Student: Which surface of the target does this nanobody cover?

Tutor: A hydrophobic patch where strands meet a helix, with polar loops around it. The target is a DUF167 domain-containing protein from Bacteria candidate phyla. Every structure and binding effect here is computed, not measured.

Student: The target sequence is: MNISVLVKANAKRDEVKLENEVYHVFTKSPSKDGKANISVIYLLSQFLNIPQGSIKIKLGFKSRKKVVEISE

The starting nanobody is: EVQLQASGGGFVQPGGSLRLSCAASGYAASFGIMGWFRQAPGKEREFVSAIYRRDGDITYYADSVKGRFTISRDNSKNTVYLQMNSLRAEDTATYYCAPAVRTGSRILPVSSLYWGQGTQVTVSS

The two are predicted to dock like this:
């Protein structure tokens, strides 16, 4: 299953919102050095109640707009 | 390949009962929250009930079905059930199961693009 993710790095707080079929992920982490991507996986795992190992960034590794794959 | 299989629908008189089943596999088996949604012809798909599959017996119901419907699970079969009692004409719909997420006071499907085959429930005299 694929979901659309929009990341806001350097946010005031960590948060996930689902709006209009897009997962808005707010992270305190900076956008550099892959730190935001690690935070995105963690925050999505908590929001969706799934293991982190089920989550893979499929597209948009260096982009605020990502496609995330969820699998068994 | 079907990763969400809803079954158990049928024709029933008002006041009757049906039990729906939902088996999950593949990506659907990863989710800790499973929900029932329904869609009548010409209407939007609406939330019916949801259950946590891994952490206790946390359940949610739409106001329109509280006291009449009971959601349950069997984790050994990756299966969720919906016991529907005291059925009304307004319950006539196609019933779908899907992974769900809680956002604020709402329960939504994880994605509106990934639906299994639904099961038809028809309540008629």

How do they fit together?

Tutor: Numbering runs sequentially along each chain, not by an antibody scheme. In CDR1, Phe31 nestles among target Met1, Leu48, Ile50 and Ile70. Binder Tyr27, Val110 and Tyr114 also surround that methionine. In CDR3, Val101 covers target Phe47 and Leu48, Leu108 meets target Leu18, and Ser112 hydrogen-bonds to target Glu21.

Student: The first nanobody mutant changes alanine 28 to leucine, serine 30 to arginine and arginine 54 to aspartate. How does it fare?

Tutor: It is superior by the score and becomes the incumbent, the design that new mutants build on and are compared with. Ser30 hydrogen-bonds to the backbone of target Ser71, whereas the longer, positive Arg30 bonds to target Ser54 and forms a salt bridge with target Glu72. Leu28 and Asp54 only graze the target. Binder Tyr27 gains contacts, while Gly32 and Ser112 each lose a backbone hydrogen bond. The salt bridge may help, but no mutation is isolated.

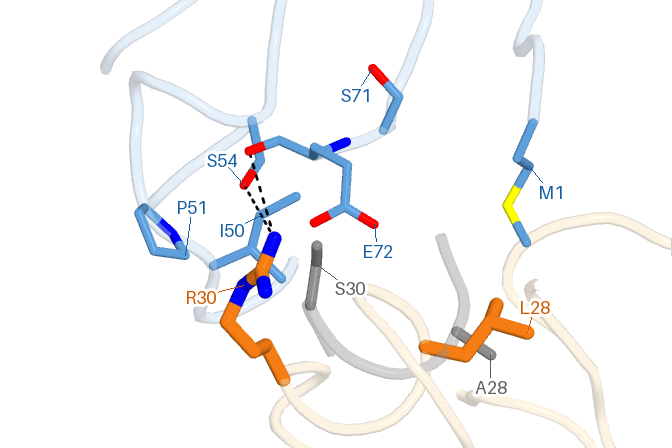
Serine 30 to arginine and alanine 28 to leucine, old side chains gray and new orange, with target residues including Met1, Ser54 and Glu72 in blue. Throughout, dashed lines are the polar contacts of just the one model drawn; the text goes by what most predictions agree on, which may be fewer bonds.

Student: What about threonine 103 to leucine, serine 105 to glycine and serine 111 to threonine?

Tutor: These CDR3 mutations are predicted to be strongly deleterious. In the incumbent, Thr103 rests against target Leu18 and hydrogen-bonds to its backbone, Ser111 touches target Met1, and Ser105 has no lasting contact. The mutant cannot be placed reliably, so blaming the lost threonine hydroxyl is only an inference.

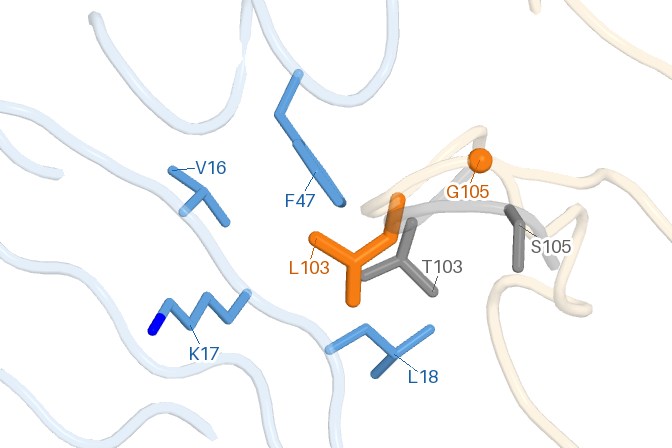
Threonine 103 to leucine and serine 105 to glycine, with target Lys17, Leu18 and Phe47.

Student: And arginine 30 to lysine, proline 99 to serine and serine 112 to aspartate?

Tutor: That mutant is far inferior by the score, and its binding geometry is uncertain. Lysine keeps the charge that suits target Glu72, but offers fewer hydrogen bonds than arginine. Aspartate replaces a serine bonded to target Glu21, so the two acids might repel. Pro99 has no stable contact, though it could shape CDR3.

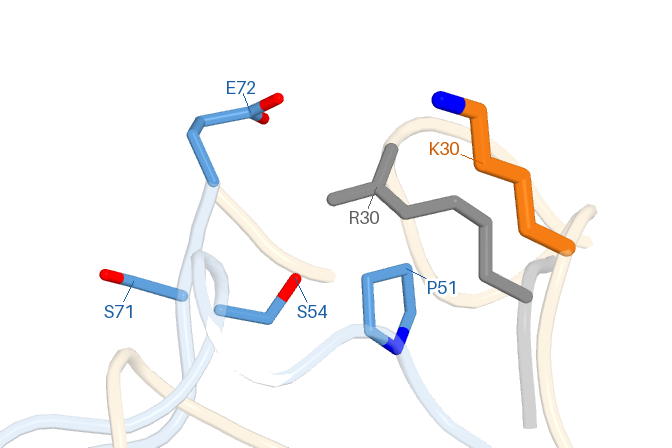
Arginine 30 to lysine, overlaid on the incumbent's pose, with target Ser54 and Glu72.

Student: How about glycine 26 to isoleucine with proline 99 to aspartate?

Tutor: The pair is predicted to weaken binding greatly, and no dependable complex emerges. Gly26 only brushes target Glu72 and Pro99 holds nothing on the target, so contacts explain little. Both have unusual backbone preferences that their loops may need.

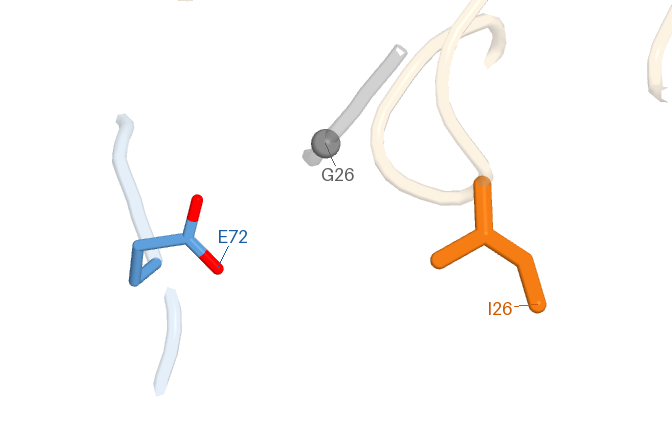
Glycine 26 to isoleucine, overlaid on the incumbent's pose, beside target Glu72.

Student: What comes of isoleucine 58 to threonine and arginine 102 to valine?

Tutor: The result is inferior by the score. Position 58 in CDR2 stays out of steady contact, and position 102 in CDR3 skims target Phe47 either way. The contacts do not explain the decline.

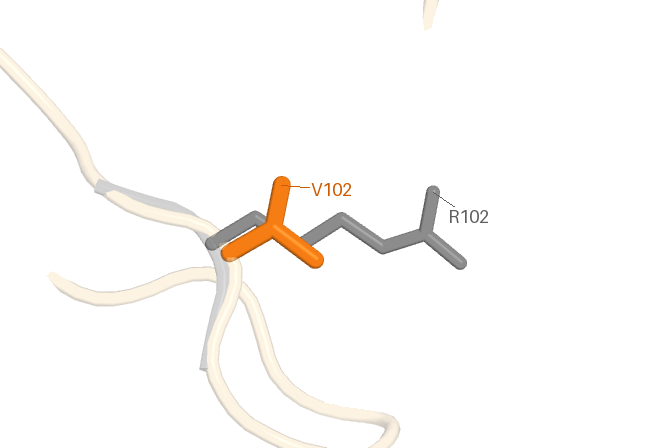
Arginine 102 to valine, with no target residue near enough to draw.

Student: Next is aspartate 54 to threonine with threonine 103 to leucine.

Tutor: Binding is predicted to weaken sharply. Leu103 still lies against target Leu18 but has no hydroxyl to bond to its backbone. Thr54 loses a faint touch on target Asn49, and binder Phe31 and Gly32 lose contact with target Leu48, although Arg30 picks up target Pro51. Hydrophobic contact at 103 may be a poor substitute for the hydrogen bond.

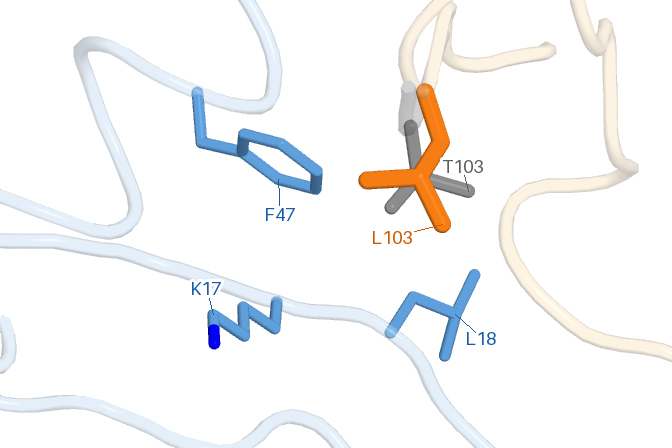
Threonine 103 to leucine, with target Lys17, Leu18 and Phe47.

Student: What of valine 110 to methionine and tyrosine 114 to histidine?

Tutor: Together they are predicted to be highly deleterious. Met110 keeps the backbone hydrogen bond to target Tyr23 and reaches beyond target Leu48 to Met1 and Ile70. But the smaller His114 leaves target Met1, binder Tyr27 lets go of it too, and Arg30 loses its salt bridge. The added packing apparently cannot repay those losses.

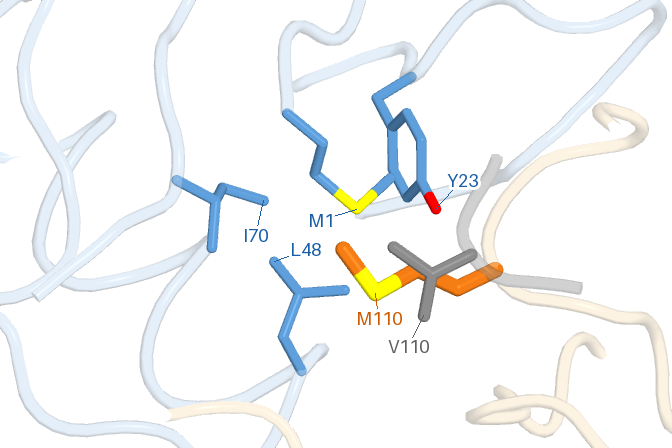
Valine 110 to methionine among target Met1, Tyr23, Leu48 and Ile70.

Student: And tyrosine 52 to lysine, aspartate 57 to serine and arginine 102 to lysine?

Tutor: This set is predicted to be beneficial, and all three pass into the incumbent. Neither CDR2 position, 52 or 57, engages the target steadily before or after, and Lys102 grazes target Phe47 as arginine does. Their contacts offer no explanation for the gain.

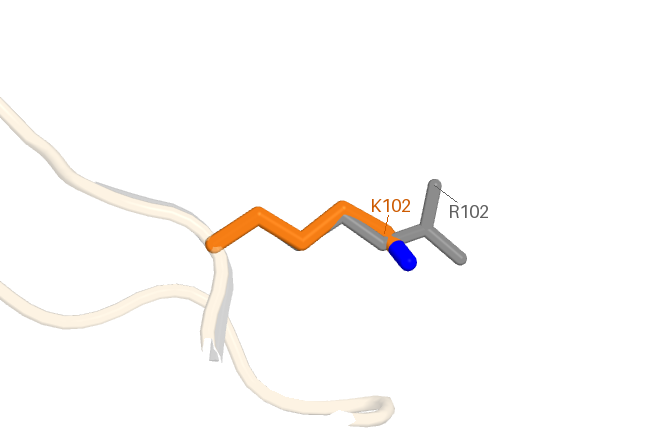
Arginine 102 to lysine, with no target residue close enough to show.

Student: What happens with leucine 28, threonine 103 and leucine 108 each changed to tyrosine?

Tutor: By the score, it is far inferior. Tyr28 settles against target Met1, Tyr108 keeps contact with target Leu18, and Tyr103 spreads over target Lys17, Leu18 and Phe47. Yet the threonine's hydrogen bond disappears, binder Phe31 loses target Leu48 and Ile70, and Gly32 loses its backbone bond. Despite new hydrogen bonds elsewhere, the bulky rings may lever the binder off the central patch.

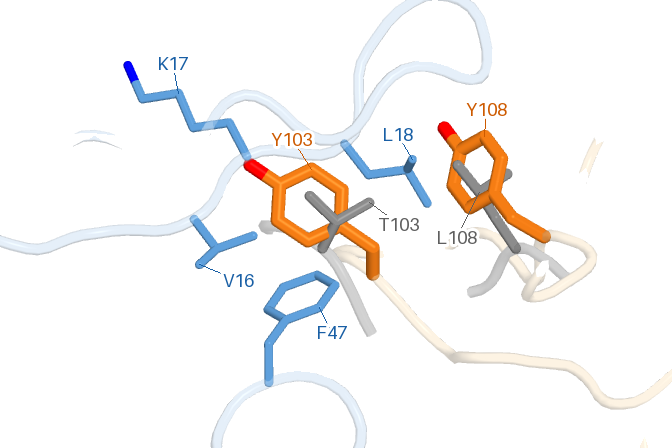
Threonine 103 to tyrosine and leucine 108 to tyrosine, with target Lys17, Leu18 and Phe47.

Student: How do tyrosine 27 to asparagine, arginine 53 to serine and leucine 108 to phenylalanine do?

Tutor: They are predicted to weaken binding severely, leaving no trustworthy arrangement to inspect. The incumbent's Tyr27 lies across target Met1, Ile70, Ser71 and Glu72, a span that asparagine probably cannot cover. Changing Arg53, near target Asn49, or Leu108, against target Leu18, could also contribute.

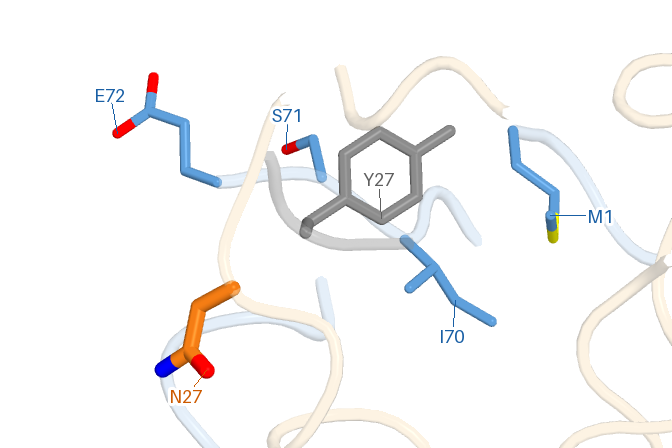
Tyrosine 27 to asparagine, overlaid on the incumbent's pose, with target Met1, Ile70, Ser71 and Glu72.

Student: Consider arginine 30 to tyrosine, valine 101 to proline and lysine 102 to leucine.

Tutor: That combination is predicted to be very deleterious, and its contacts cannot be assigned. In this incumbent, Arg30 and Lys102 touch the target only lightly, while Val101 sits on target Phe47 and Leu48. Proline restricts the backbone and might disturb that fit.

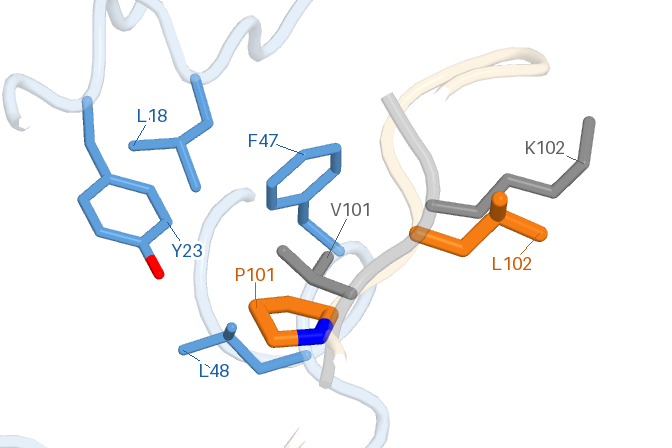
Valine 101 to proline and lysine 102 to leucine, overlaid on the incumbent's pose, with target Phe47 and Leu48.

Student: What about threonine 103 to arginine with serine 112 to glutamine?

Tutor: It is much inferior by the score, with no reliable placement. Both original residues are small and carry hydroxyls, bonding respectively to the backbone of target Leu18 and to target Glu21. Their replacements can also donate hydrogen bonds, but may be too long for the spacing.

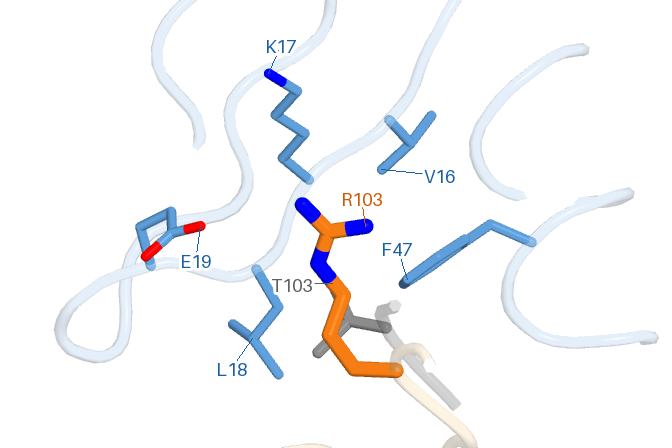
Threonine 103 to arginine, with target Lys17, Leu18, Glu19 and Phe47.

Student: And tyrosine 27 to isoleucine, arginine 53 to tyrosine and aspartate 54 to glutamate?

Tutor: A large weakening of binding is predicted. Ile27 still meets target Ile70, Ser71 and Glu72, but loses the tyrosine's packing and hydrogen bond with target Met1. Tyr53 makes no stable contact, and Glu54 lacks the bond to target Asn49 that Asp54 has in this incumbent. Binder Thr103 also leaves target Leu18, suggesting that the disturbance spreads to CDR3.

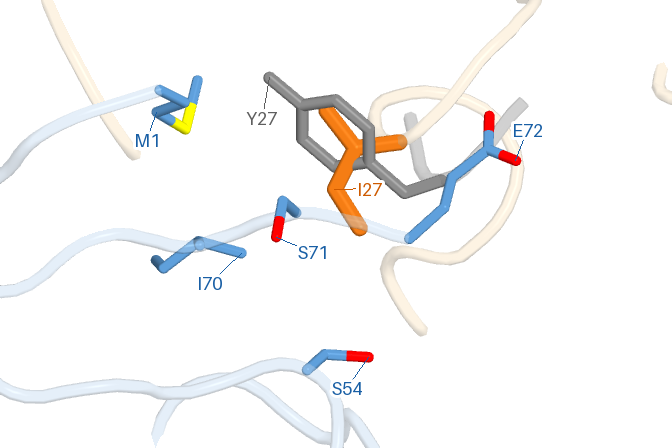
Tyrosine 27 to isoleucine, with target Met1, Ile70, Ser71 and Glu72.

Student: How does arginine 30 to serine fare alongside valine 101 to alanine?

Tutor: The mutant is far inferior by the score, and its position on the target is unresolved. Serine restores the starting residue at a site now in light contact. Alanine removes the branches that rest on target Phe47 and Leu48, plausibly leaving a gap, though the two effects cannot be separated.

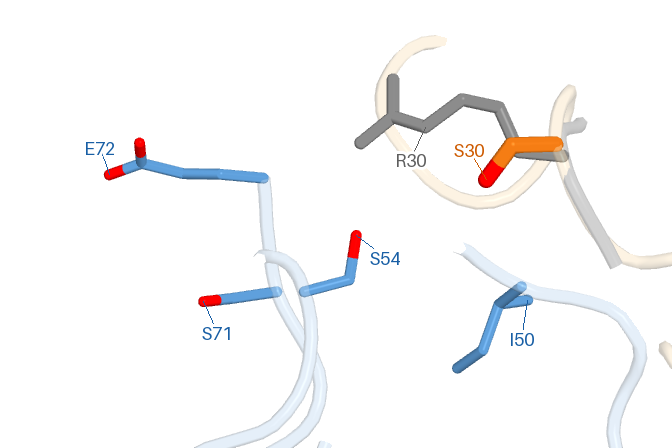
Arginine 30 to serine, overlaid on the incumbent's pose, with target Ile50, Ser54, Ser71 and Glu72.

Student: What do glycine 56 to isoleucine and leucine 113 to asparagine do?

Tutor: They are predicted to strengthen binding, so both join the incumbent. Neither position 56 in CDR2 nor 113 in CDR3 holds a lasting target contact, before or after. An indirect effect on loop shape is possible, but the contacts reveal no cause.

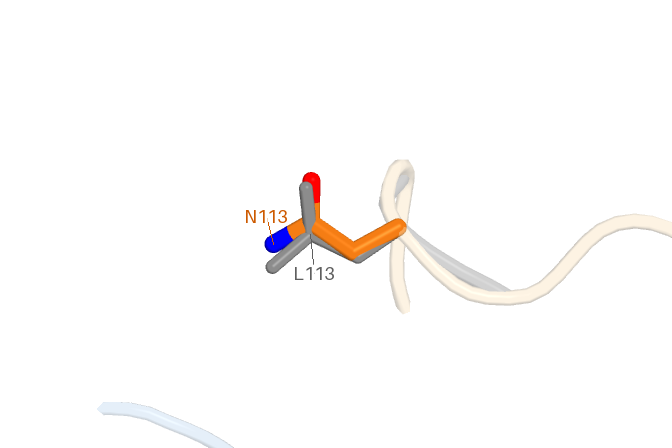
Leucine 113 to asparagine, with no target residue within drawing range.

Student: How about arginine 30 to phenylalanine, phenylalanine 31 to tryptophan and arginine 106 to histidine?

Tutor: These are predicted to be strongly deleterious, with no convincing bound structure. Arg30 again pairs with target Glu72 in this incumbent, a salt bridge that phenylalanine cannot make. Tryptophan may be too large for the hydrophobic site that Phe31 fills. Arg106 has no steady contact to lose.

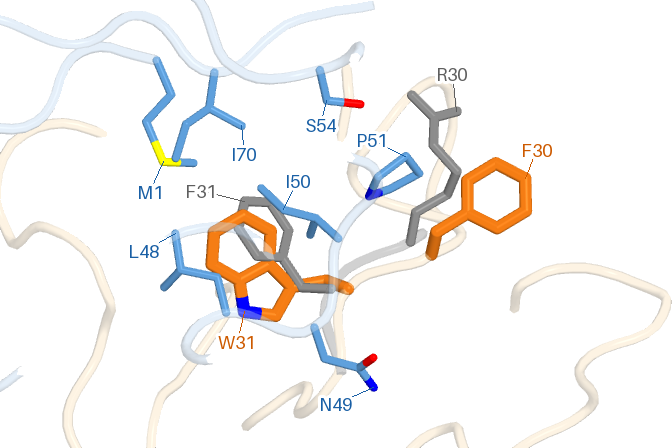
Phenylalanine 31 to tryptophan and arginine 30 to phenylalanine, with target Met1, Leu48, Ile50 and Ile70.

Student: And arginine 30 to leucine, serine 112 to alanine and tyrosine 114 to aspartate?

Tutor: This one is inferior by the score. Leu30 trades the salt bridge for contact with target Pro51, and Ala112 touches target Glu21 without the serine's hydrogen bond. Asp114 still contacts target Met1, though a charged group should suit methionine less than a ring does. Any of these could account for the decline.

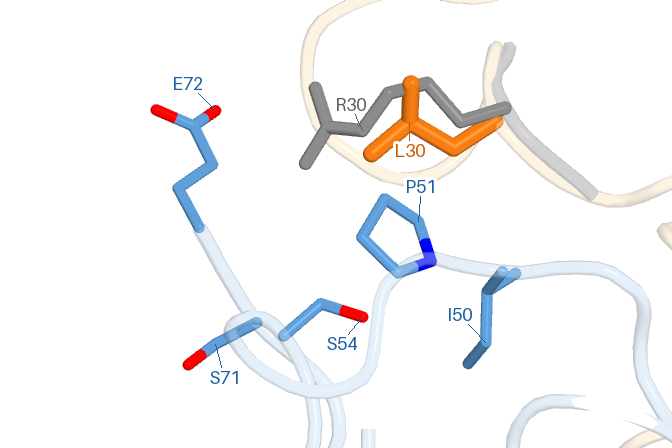
Arginine 30 to leucine, with target Pro51, Ser54 and Glu72.

Student: Which design is best overall?

Tutor: The incumbent carrying Leu28, Arg30, Lys52, Asp54, Ile56, Ser57, Lys102 and Asn113. It is far superior to the start by the score, and its interface is predicted with confidence.

Its sequence is: EVQLQASGGGFVQPGGSLRLSCAASGYLARFGIMGWFRQAPGKEREFVSAIKRDDISITYYADSVKGRFTISRDNSKNTVYLQMNSLRAEDTATYYCAPAVKTGSRILPVSSNYWGQGTQVTVSS

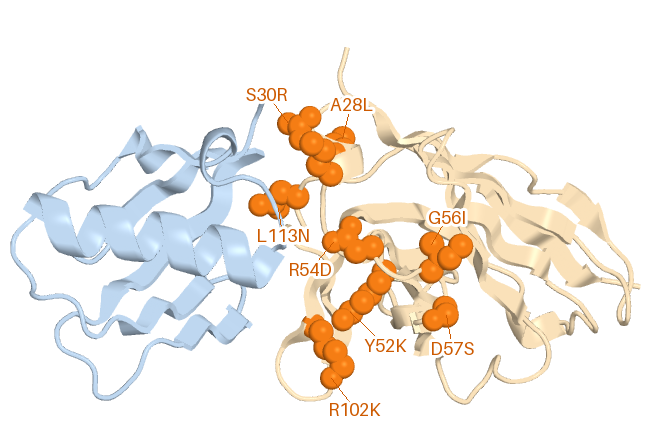
The whole final complex, target pale blue and binder pale orange, with side chains that differ from the start as orange spheres.

Student: So what does this target want from a binder?

Tutor: The predictions favor a closely fitted hydrophobic center: aromatic Tyr27, Phe31 and Tyr114 around target Met1, compact valines at 101 and 110 on target Leu48, and Leu108 on target Leu18.

Around it, they favor matched polar partners: arginine at 30 for target Glu72, Arg53 and Asp54 for target Asn49, and small hydroxyl side chains at 103 and 112 for the target's Leu18 backbone and Glu21. Positions without direct contacts are also worth varying, although their effects go both ways.

They disfavor bulk at 103, removing the ring at 27 or 114, and replacing Arg30, Pro99, Val101 or Ser112. Because the mutations come in groups, each preference is an inference. Above all, the predictions argue against adding packing at the expense of existing hydrogen bonds and the fit around target Met1 and Leu48.